# A nanobody against ribosomal protein L7ae, change by change

The starting design was a 126-residue nanobody seated against a helix and a neighbouring strand of the 50S ribosomal protein L7ae from Bacillota. Every structure and binding outcome described here came from computational prediction, and none was measured.

Target sequence: MFLEEVKNGAPTVVGVKQTQKALVKETARGVIVAMDASDHITGPVRALCGIHQVPVETVPTMQELGKACGIHVGAAVAAVLETR

Starting nanobody: EVQLVESGGGLVQPGGSLRLSCAASGRNLSTYAMAWYRQAPGKGRELVAGITSDGLTTYADSVKGRFTISRDNAKNTLYLQMNSLRPEDTAVYYCAAIRPYPPGPRGTRRAPIDYWGQGTLVTVSS

This is the structural model for those sequences.
């Protein structure tokens, strides 16, 4: 589960812009999407995951994803990065 | 029924250019993400370039700056402009269409490719 990896300190970027950047640069190995985030926010990210064949994990809420990422606000998406 | 038909492949010298087209029929694909993949002999199929329904583009590092993906939704057609071609670009090029899938049940999923074309051969050789 990518969410557990994030909680355990895996390299992560948070937010639509940073997640899209990671996907385009092919540095994302997985993406987490909050189910309560608006489809128009998450749709373009999910499309990039399809193009790059990056697995997508869903979590129930933006609050849960934000907390897992160590931030004080909700997050709609996050990318788990390739390790180097 | 949805069909994707690629055209524009052929034999070209290194440094040359080709423009591939992928004509879609049976359904308007304007809401789909679309992409070009290629498969060289003895290798797996790899992403070349992709474009989302809202126009965001992505490219494999090996083609960045040389290839341009575009789409014409009125014609239901995807394009790939290939410039500065190299022998390493020799492959069968496939058009693909991918529906943005909705958030699903808990678990990790890869989006399936909904439609594939039959492919068009590009050969870059002296």
């Amino acid at each position: 589960m990518f969410l557990e990896e994030v909680k355990n300190g895996a390299p992560t970027v948070v937010g639509v812009k940073q997640t899209q950047k990671a996907l385009v640069k092919e540095t994302a190995r997985g993406v987490i999407v909050a189910m309560d985030a608006s489809d128009h926010i998450t749709g373009p990210v999910r499309a990039l995951c399809g193009i790059h064949q990056v697995p997508v994990e869903t979590v129930p809420t933006m609050q849960e994803l934000g907390k897992a990422c160590g931030i004080h606000v909700g997050a709609a998406v996050a990318a788990v990065l390739e390790t180097r | 029924e949805v069909q994707l038909v690629e055209s524009g492949g052929g034999l070209v010298q290194p440094g040359g250019s080709l423009r591939l087209s992928c004509a879609a029929s049976g359904r308007n694909l304007s809401t789909y993400a679309m992409a070009w993949y290629r498969q060289a002999p003895g290798k797996g199929r790899e992403l070349v370039a992709g474009i989302t329904s809202d126009g965001l583009t992505t490219y494999a590092d090996s083609v960045k700056g040389r290839f341009t993906i575009s789409r014409d939704n009125a014609k239901n057609t995807l394009y790939l402009q290939m410039n500065s071609l190299r022998p390493e670009d020799t492959a069968v090029y496939y058009c693909a269409a991918i529906r943005p899938y909705p958030p699903g049940p808990r678990g990790t999923r890869r989006a399936p490719i909904d439609y594939w074309g039959q492919g068009t051969l590009v050969t870059v050789s002296s």

Numbering runs sequentially along each chain, without an antibody scheme. The binder's Ala33, Leu47, Thr52, Leu56, Thr58 and Ile98 covered the target helix from Ala47 to His52. Its long CDR3 loop reached along target Gln53 to Thr58, making hydrogen bonds largely through backbone atoms. Each step was compared with the parent sequence, meaning the best design up to that point.

## The far end of CDR3

Step 1 was Arg110Lys, with which the binder's predicted hold on the target was essentially unchanged. Arginine had hydrogen-bonded to the backbone of target Gln53 and rested against Pro55. Lysine lost the bond but lay against both residues, so another long, positive side chain seemed an adequate substitute. The parent sequence was kept.

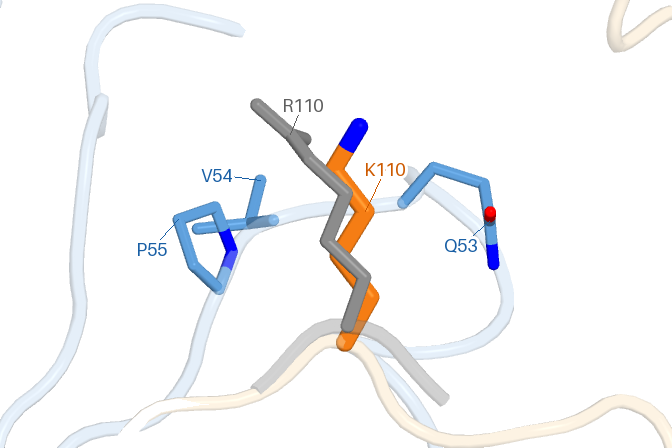
Arg110Lys beside target Gln53, Val54 and Pro55, with the old side chain gray, the new one orange and target residues blue. Only one of the repeated predictions is pictured each time, with dashes for its possible hydrogen bonds; the text counts only contacts that most of the models share.

Step 2 tested Ile113His, and this binder was predicted to bind far more weakly than the parent sequence. Isoleucine had only grazed target Gly50 and Gln53, while histidine made no lasting contact and the binder sat differently. Such light contacts did not explain the loss, though isoleucine may have supported the loop's shape. The change was dropped.

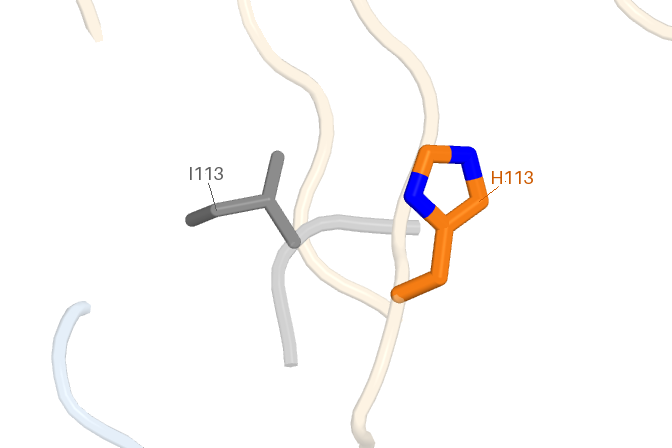
Ile113His, with the old binder laid onto the new pose and no target residue near enough to draw.

## CDR2 on the helix, CDR3 along the strand

Step 3, Thr52Ala with Pro105Asn, was likely detrimental to binding and was not kept. In CDR2, Thr52 had sat against target Ala47, whereas the smaller alanine only brushed Ala47 and Ile51. In CDR3, Asn105 preserved the backbone hydrogen bond to target Thr58. Lost helix packing was a plausible cause, but neither change was tested alone.

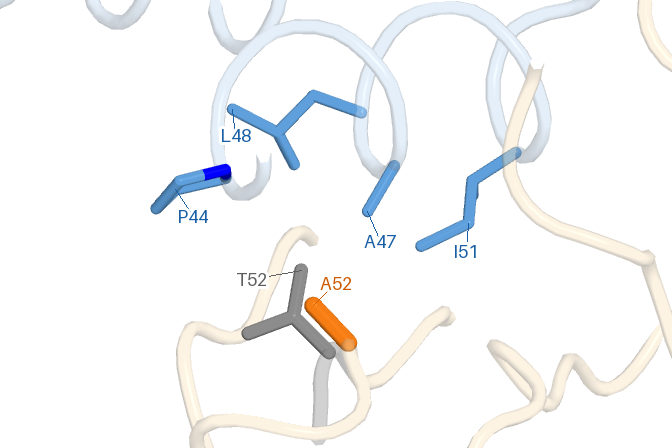
Thr52Ala near target Pro44, Ala47, Leu48 and Ile51.

With Met34Ile and Thr58Leu in step 4, the modelled hold loosened greatly, and both were discarded. Met34 in CDR1 had scarcely reached target Ile51, but binder Thr58 had fitted against target Leu48 and His52 and hydrogen-bonded to the histidine. The variant could not be placed reliably. Leucine is bulkier and lacks a hydroxyl, which made it the stronger suspect.

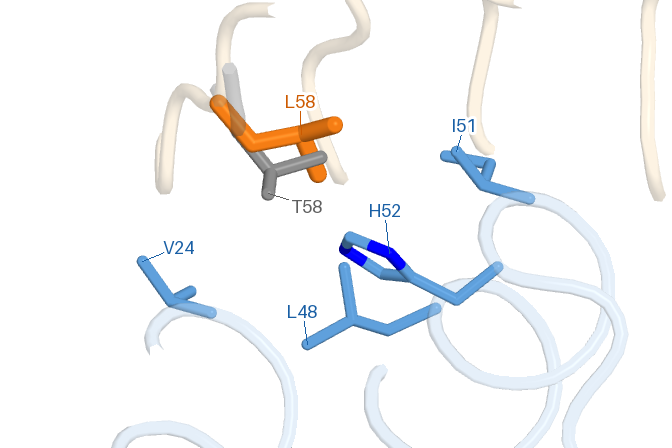
Binder Thr58Leu with target Val24, Leu48, Ile51 and His52.

Step 5 tried Gly107Leu and Arg109Tyr in CDR3, giving a binder expected to bind about as strongly as the parent sequence, which stayed. Leu107, like glycine, only skimmed target Val56 to Thr58. Tyr109 added packing against target Val56 and retained the main-chain hydrogen bond to it. Such a bond needs no particular side chain, which may explain the tolerance.

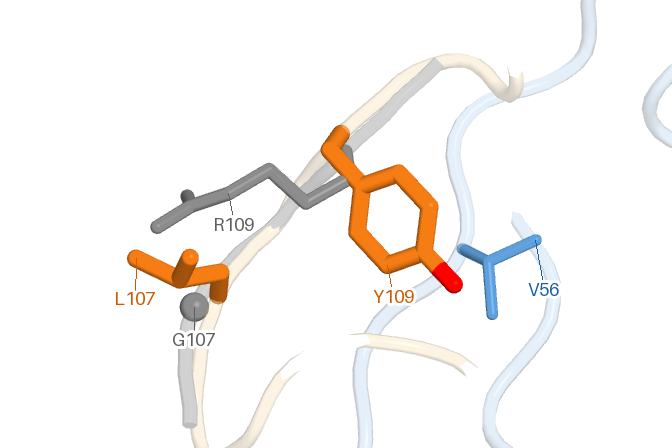
Arg109Tyr and Gly107Leu beside target Val56.

Step 6, Thr58Leu with Arg110Asn, was likely very harmful to binding and was rejected. The old residues had hydrogen-bonded to target His52 and Gln53 respectively, and without them no dependable binding position emerged. A second large loss involving Thr58Leu strengthened the suspicion against it, although it again had a companion.

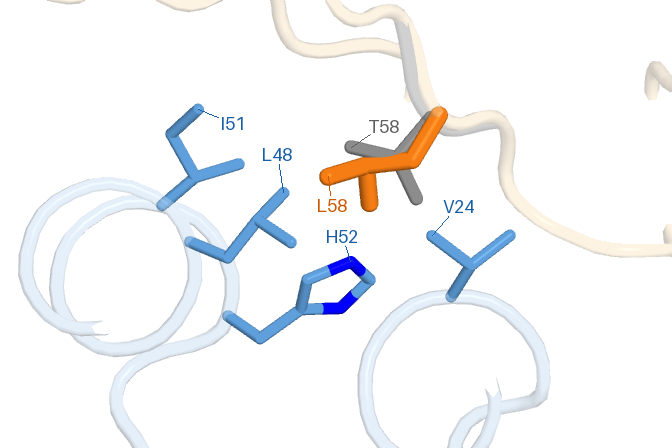
Binder Thr58Leu laid onto the earlier design's pose, with target Val24, Leu48, Ile51 and His52.

With Tyr101Phe in step 7, the predicted hold tightened, and this variant became the parent sequence. Both versions of this CDR3 residue leaned on target Val56 and made a backbone hydrogen bond to Arg46. Elsewhere, binder Arg110 gained packing against target Gln53. The unchanged local contacts did not explain the gain, but removing a hydroxyl may have spared the cost of burying an unpaired polar group.

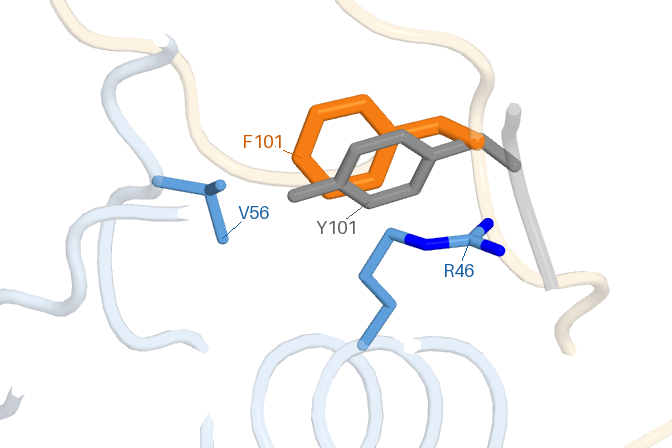
Tyr101Phe next to target Arg46 and Val56.

Step 8 tested binder Thr58Val alone. It was computed to bind far more weakly than the parent sequence and was dropped. Valine lost the hydrogen bond to target His52 and only brushed Val24, Leu48, Ile51 and His52, while binder Arg110 lost its packing on Gln53. Valine is nearly threonine's shape, with a methyl replacing the hydroxyl, so this was good evidence that the hydroxyl mattered. The same reasoning fitted both leucine variants.

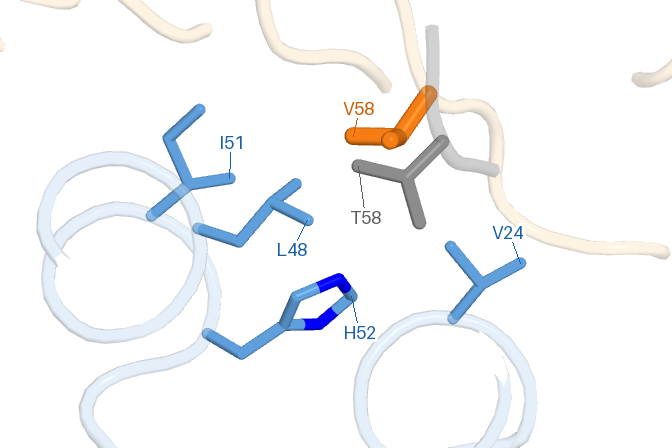
Binder Thr58Val among target Val24, Leu48, Ile51 and His52.

## The middle of CDR3 and the helix rim

Step 9, Gly104Arg, was likely neutral for binding and was not carried forward. Glycine had lightly touched target Thr58, and arginine made a backbone hydrogen bond there. Binder Leu56 and Thr58 gained contact with target Val24, but Thr52 came off target Ala47 and Ile98 off target Gly50. These shifts may have cancelled out.

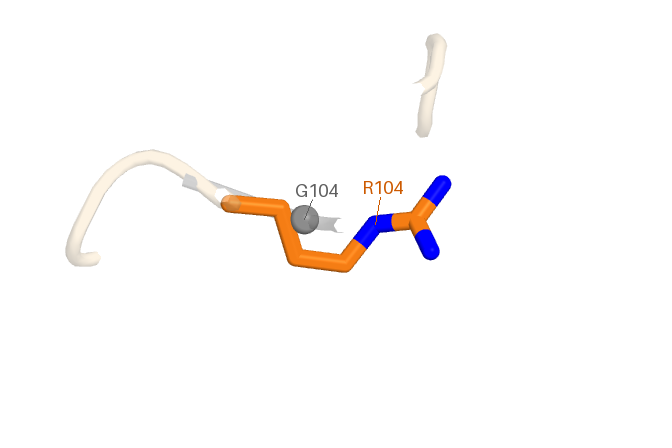
Gly104Arg, with no target residue close enough to be drawn.

With Arg109Ala and Arg110Asp in step 10, the modelled hold loosened, so both arginines stayed. Ala109 kept the main-chain bond to target Val56, but Asp110 gave up the contacts with target Gln53 and Pro55. Binder Thr108 also let go of target Phe2, Pro55 and Glu57. The short aspartate looked the likelier cause, although the pair also made the loop more negative near target Glu57.

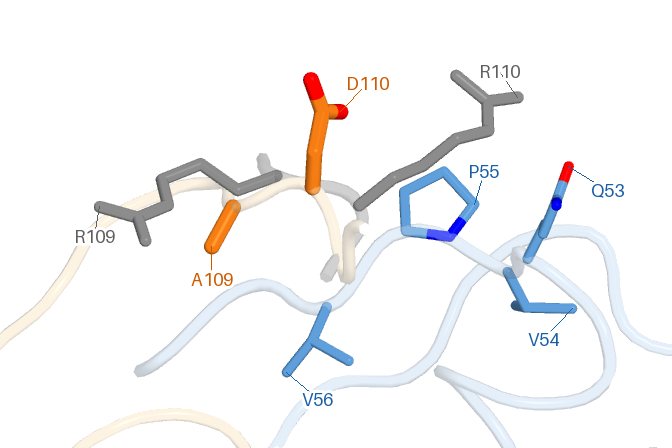
Arg109Ala and Arg110Asp along target Gln53 to Val56.

Step 11 combined Ser53Asp and Pro105Phe. This binder was predicted to bind more strongly than the parent sequence and replaced it. Neither old residue had held a steady contact in that parent. Asp53 in CDR2 just reached target Ala47, while Phe105 lay against target Val56 and Thr58 and made a backbone hydrogen bond to the latter. Binder Ile113 also settled against target Gln53. A ring covering the strand's nonpolar groups plausibly helped, though the gain belonged to the pair.

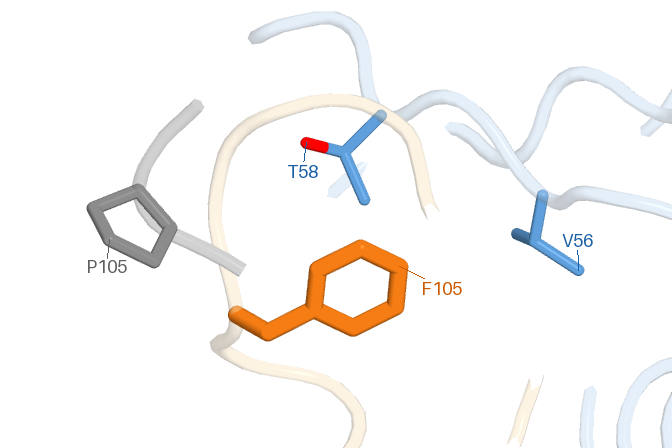
Pro105Phe with target Val56 and Thr58, the old binder laid onto the new pose.

Step 12, Pro100Met with Arg106Trp, was likely detrimental to binding and was set aside. Pro100 had touched target Arg46 and Ala47, whereas methionine touched Gly43 and Ala47. Position 106 traded target Met35 for Pro60. Losing proline's rigidity may have unsettled CDR3, but the two effects could not be separated.

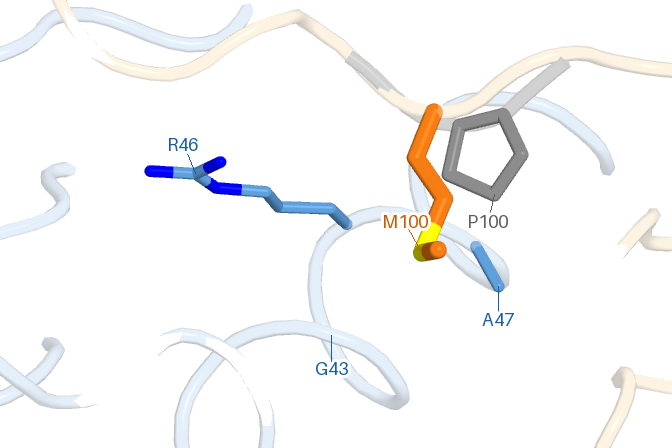
Pro100Met beside target Gly43, Arg46 and Ala47.

## Around the end of the target helix

With binder Gly50Leu and Ala111Thr in step 13, the predicted hold loosened sharply, and neither was kept. Gly50 in CDR2 had grazed target Ile51, and Ala111 in CDR3 had made a backbone hydrogen bond to target Gln53. The variant had no trustworthy placement. Leucine may have crowded a spot where glycine left room for the helix.

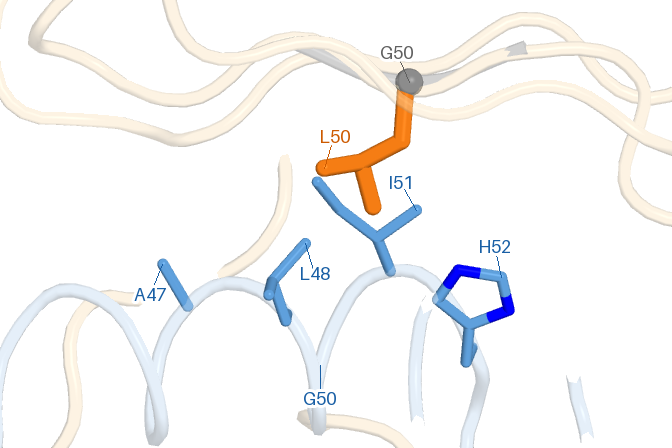
Binder Gly50Leu laid onto the earlier design's pose, with target Ala47, Leu48, Gly50, Ile51 and His52.

Step 14 paired Arg106Tyr with Ala111Thr, and predicted binding roughly matched the parent sequence, which was retained. Tyr106 left target Met35 and only skimmed target Thr58. Thr111 kept the bond to target Gln53 and added contact with target Gly50, while binder Pro103 and Arg110 lost packing on Arg46 and Gln53 respectively. Tolerance of Thr111 here pointed to Gly50Leu as the previous step's problem.

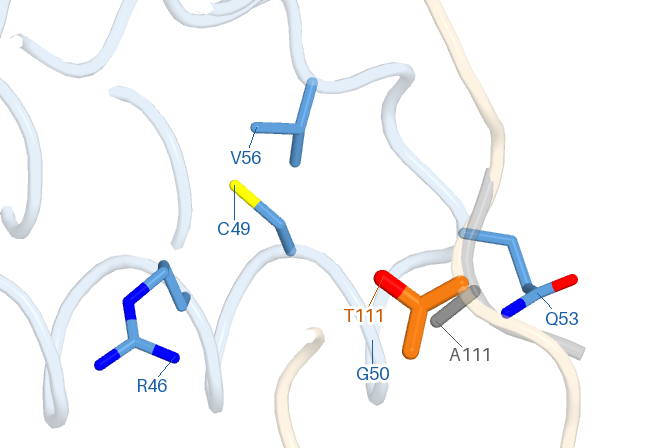
Ala111Thr facing target Arg46, Cys49, Gly50, Gln53 and Val56.

Step 15, Gly104Asp with Ala111Tyr, was likely beneficial for binding, and both entered the parent sequence. Position 104 went from brushing target Met35 to no steady contact. Tyr111 kept the backbone bond to target Gln53, nestled against Arg46, Cys49, Gly50 and Val56, and hydrogen-bonded to Arg46. Binder Phe101 gained contact with target Asp39 and Gly43, though both it and Phe105 lost their backbone hydrogen bonds. Tyrosine seemed to fill a partly polar hollow beyond alanine's reach, but its effect was not isolated.

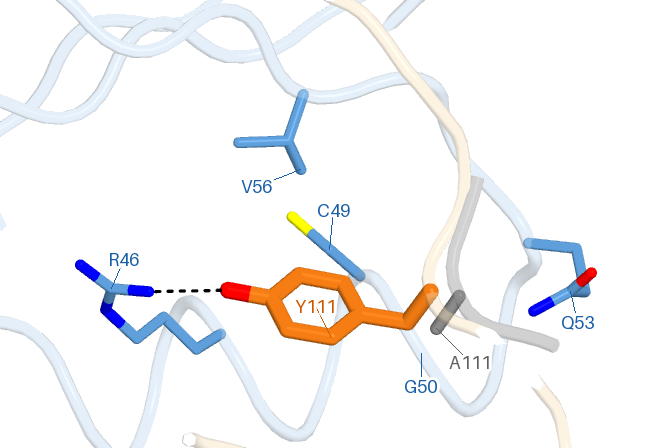
Ala111Tyr facing target Arg46, Cys49, Gly50, Gln53 and Val56.

With Thr108Tyr and Tyr111Asn in step 16, the computed hold loosened greatly, and the parent sequence stood. Tyr108 still touched target Phe2 but exchanged Glu57 for Pro55. Asn111 retained only the backbone bond to target Gln53, losing the ring's packing and the bond to Arg46. That supported a major role for Tyr111, although Tyr108 may have shared the blame.

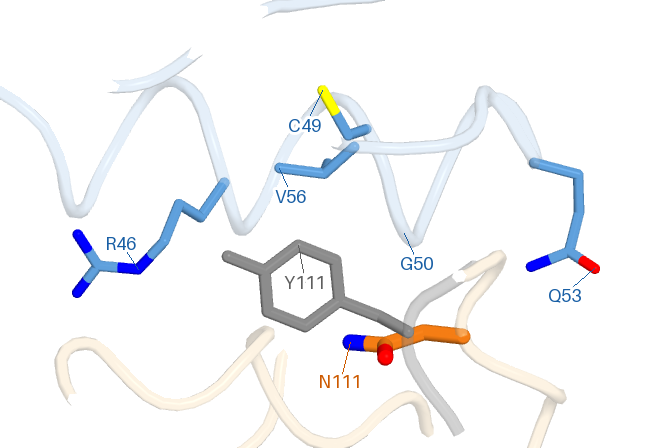
Tyr111Asn facing target Arg46, Cys49, Gly50, Gln53 and Val56.

## The interface as a whole

The best design came from step 15. It carried Ser53Asp, Tyr101Phe, Gly104Asp, Pro105Phe and Ala111Tyr, and was predicted to bind far better than the start.

Final sequence: EVQLVESGGGLVQPGGSLRLSCAASGRNLSTYAMAWYRQAPGKGRELVAGITDDGLTTYADSVKGRFTISRDNAKNTLYLQMNSLRPEDTAVYYCAAIRPFPPDFRGTRRYPIDYWGQGTLVTVSS

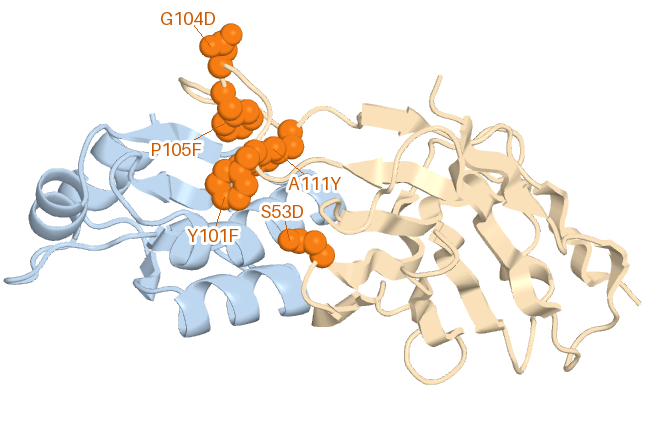
The final complex, with the target pale blue, the binder pale orange and side chains that differ from the start as orange spheres.

On the target helix, the predictions favored close packing over Ala47, Leu48 and Ile51, with binder Thr58 offering its hydroxyl to His52. In CDR3 they favored phenylalanine over tyrosine at 101 and, on evidence from paired changes, phenylalanine at 105 over the strand and tyrosine at 111 between target Arg46 and Val56. A long, positive side chain suited binder position 110. Position 109, which bonded through its backbone, appeared more forgiving, as did 104 and 107.

The predictions argued against a purely hydrophobic side chain at binder position 58 and against histidine at 113. Less certainly, because these changes came in pairs, they disfavored bulk at 50, alanine at 52, methionine at 100, aspartate at 110 and asparagine in place of the ring at 111.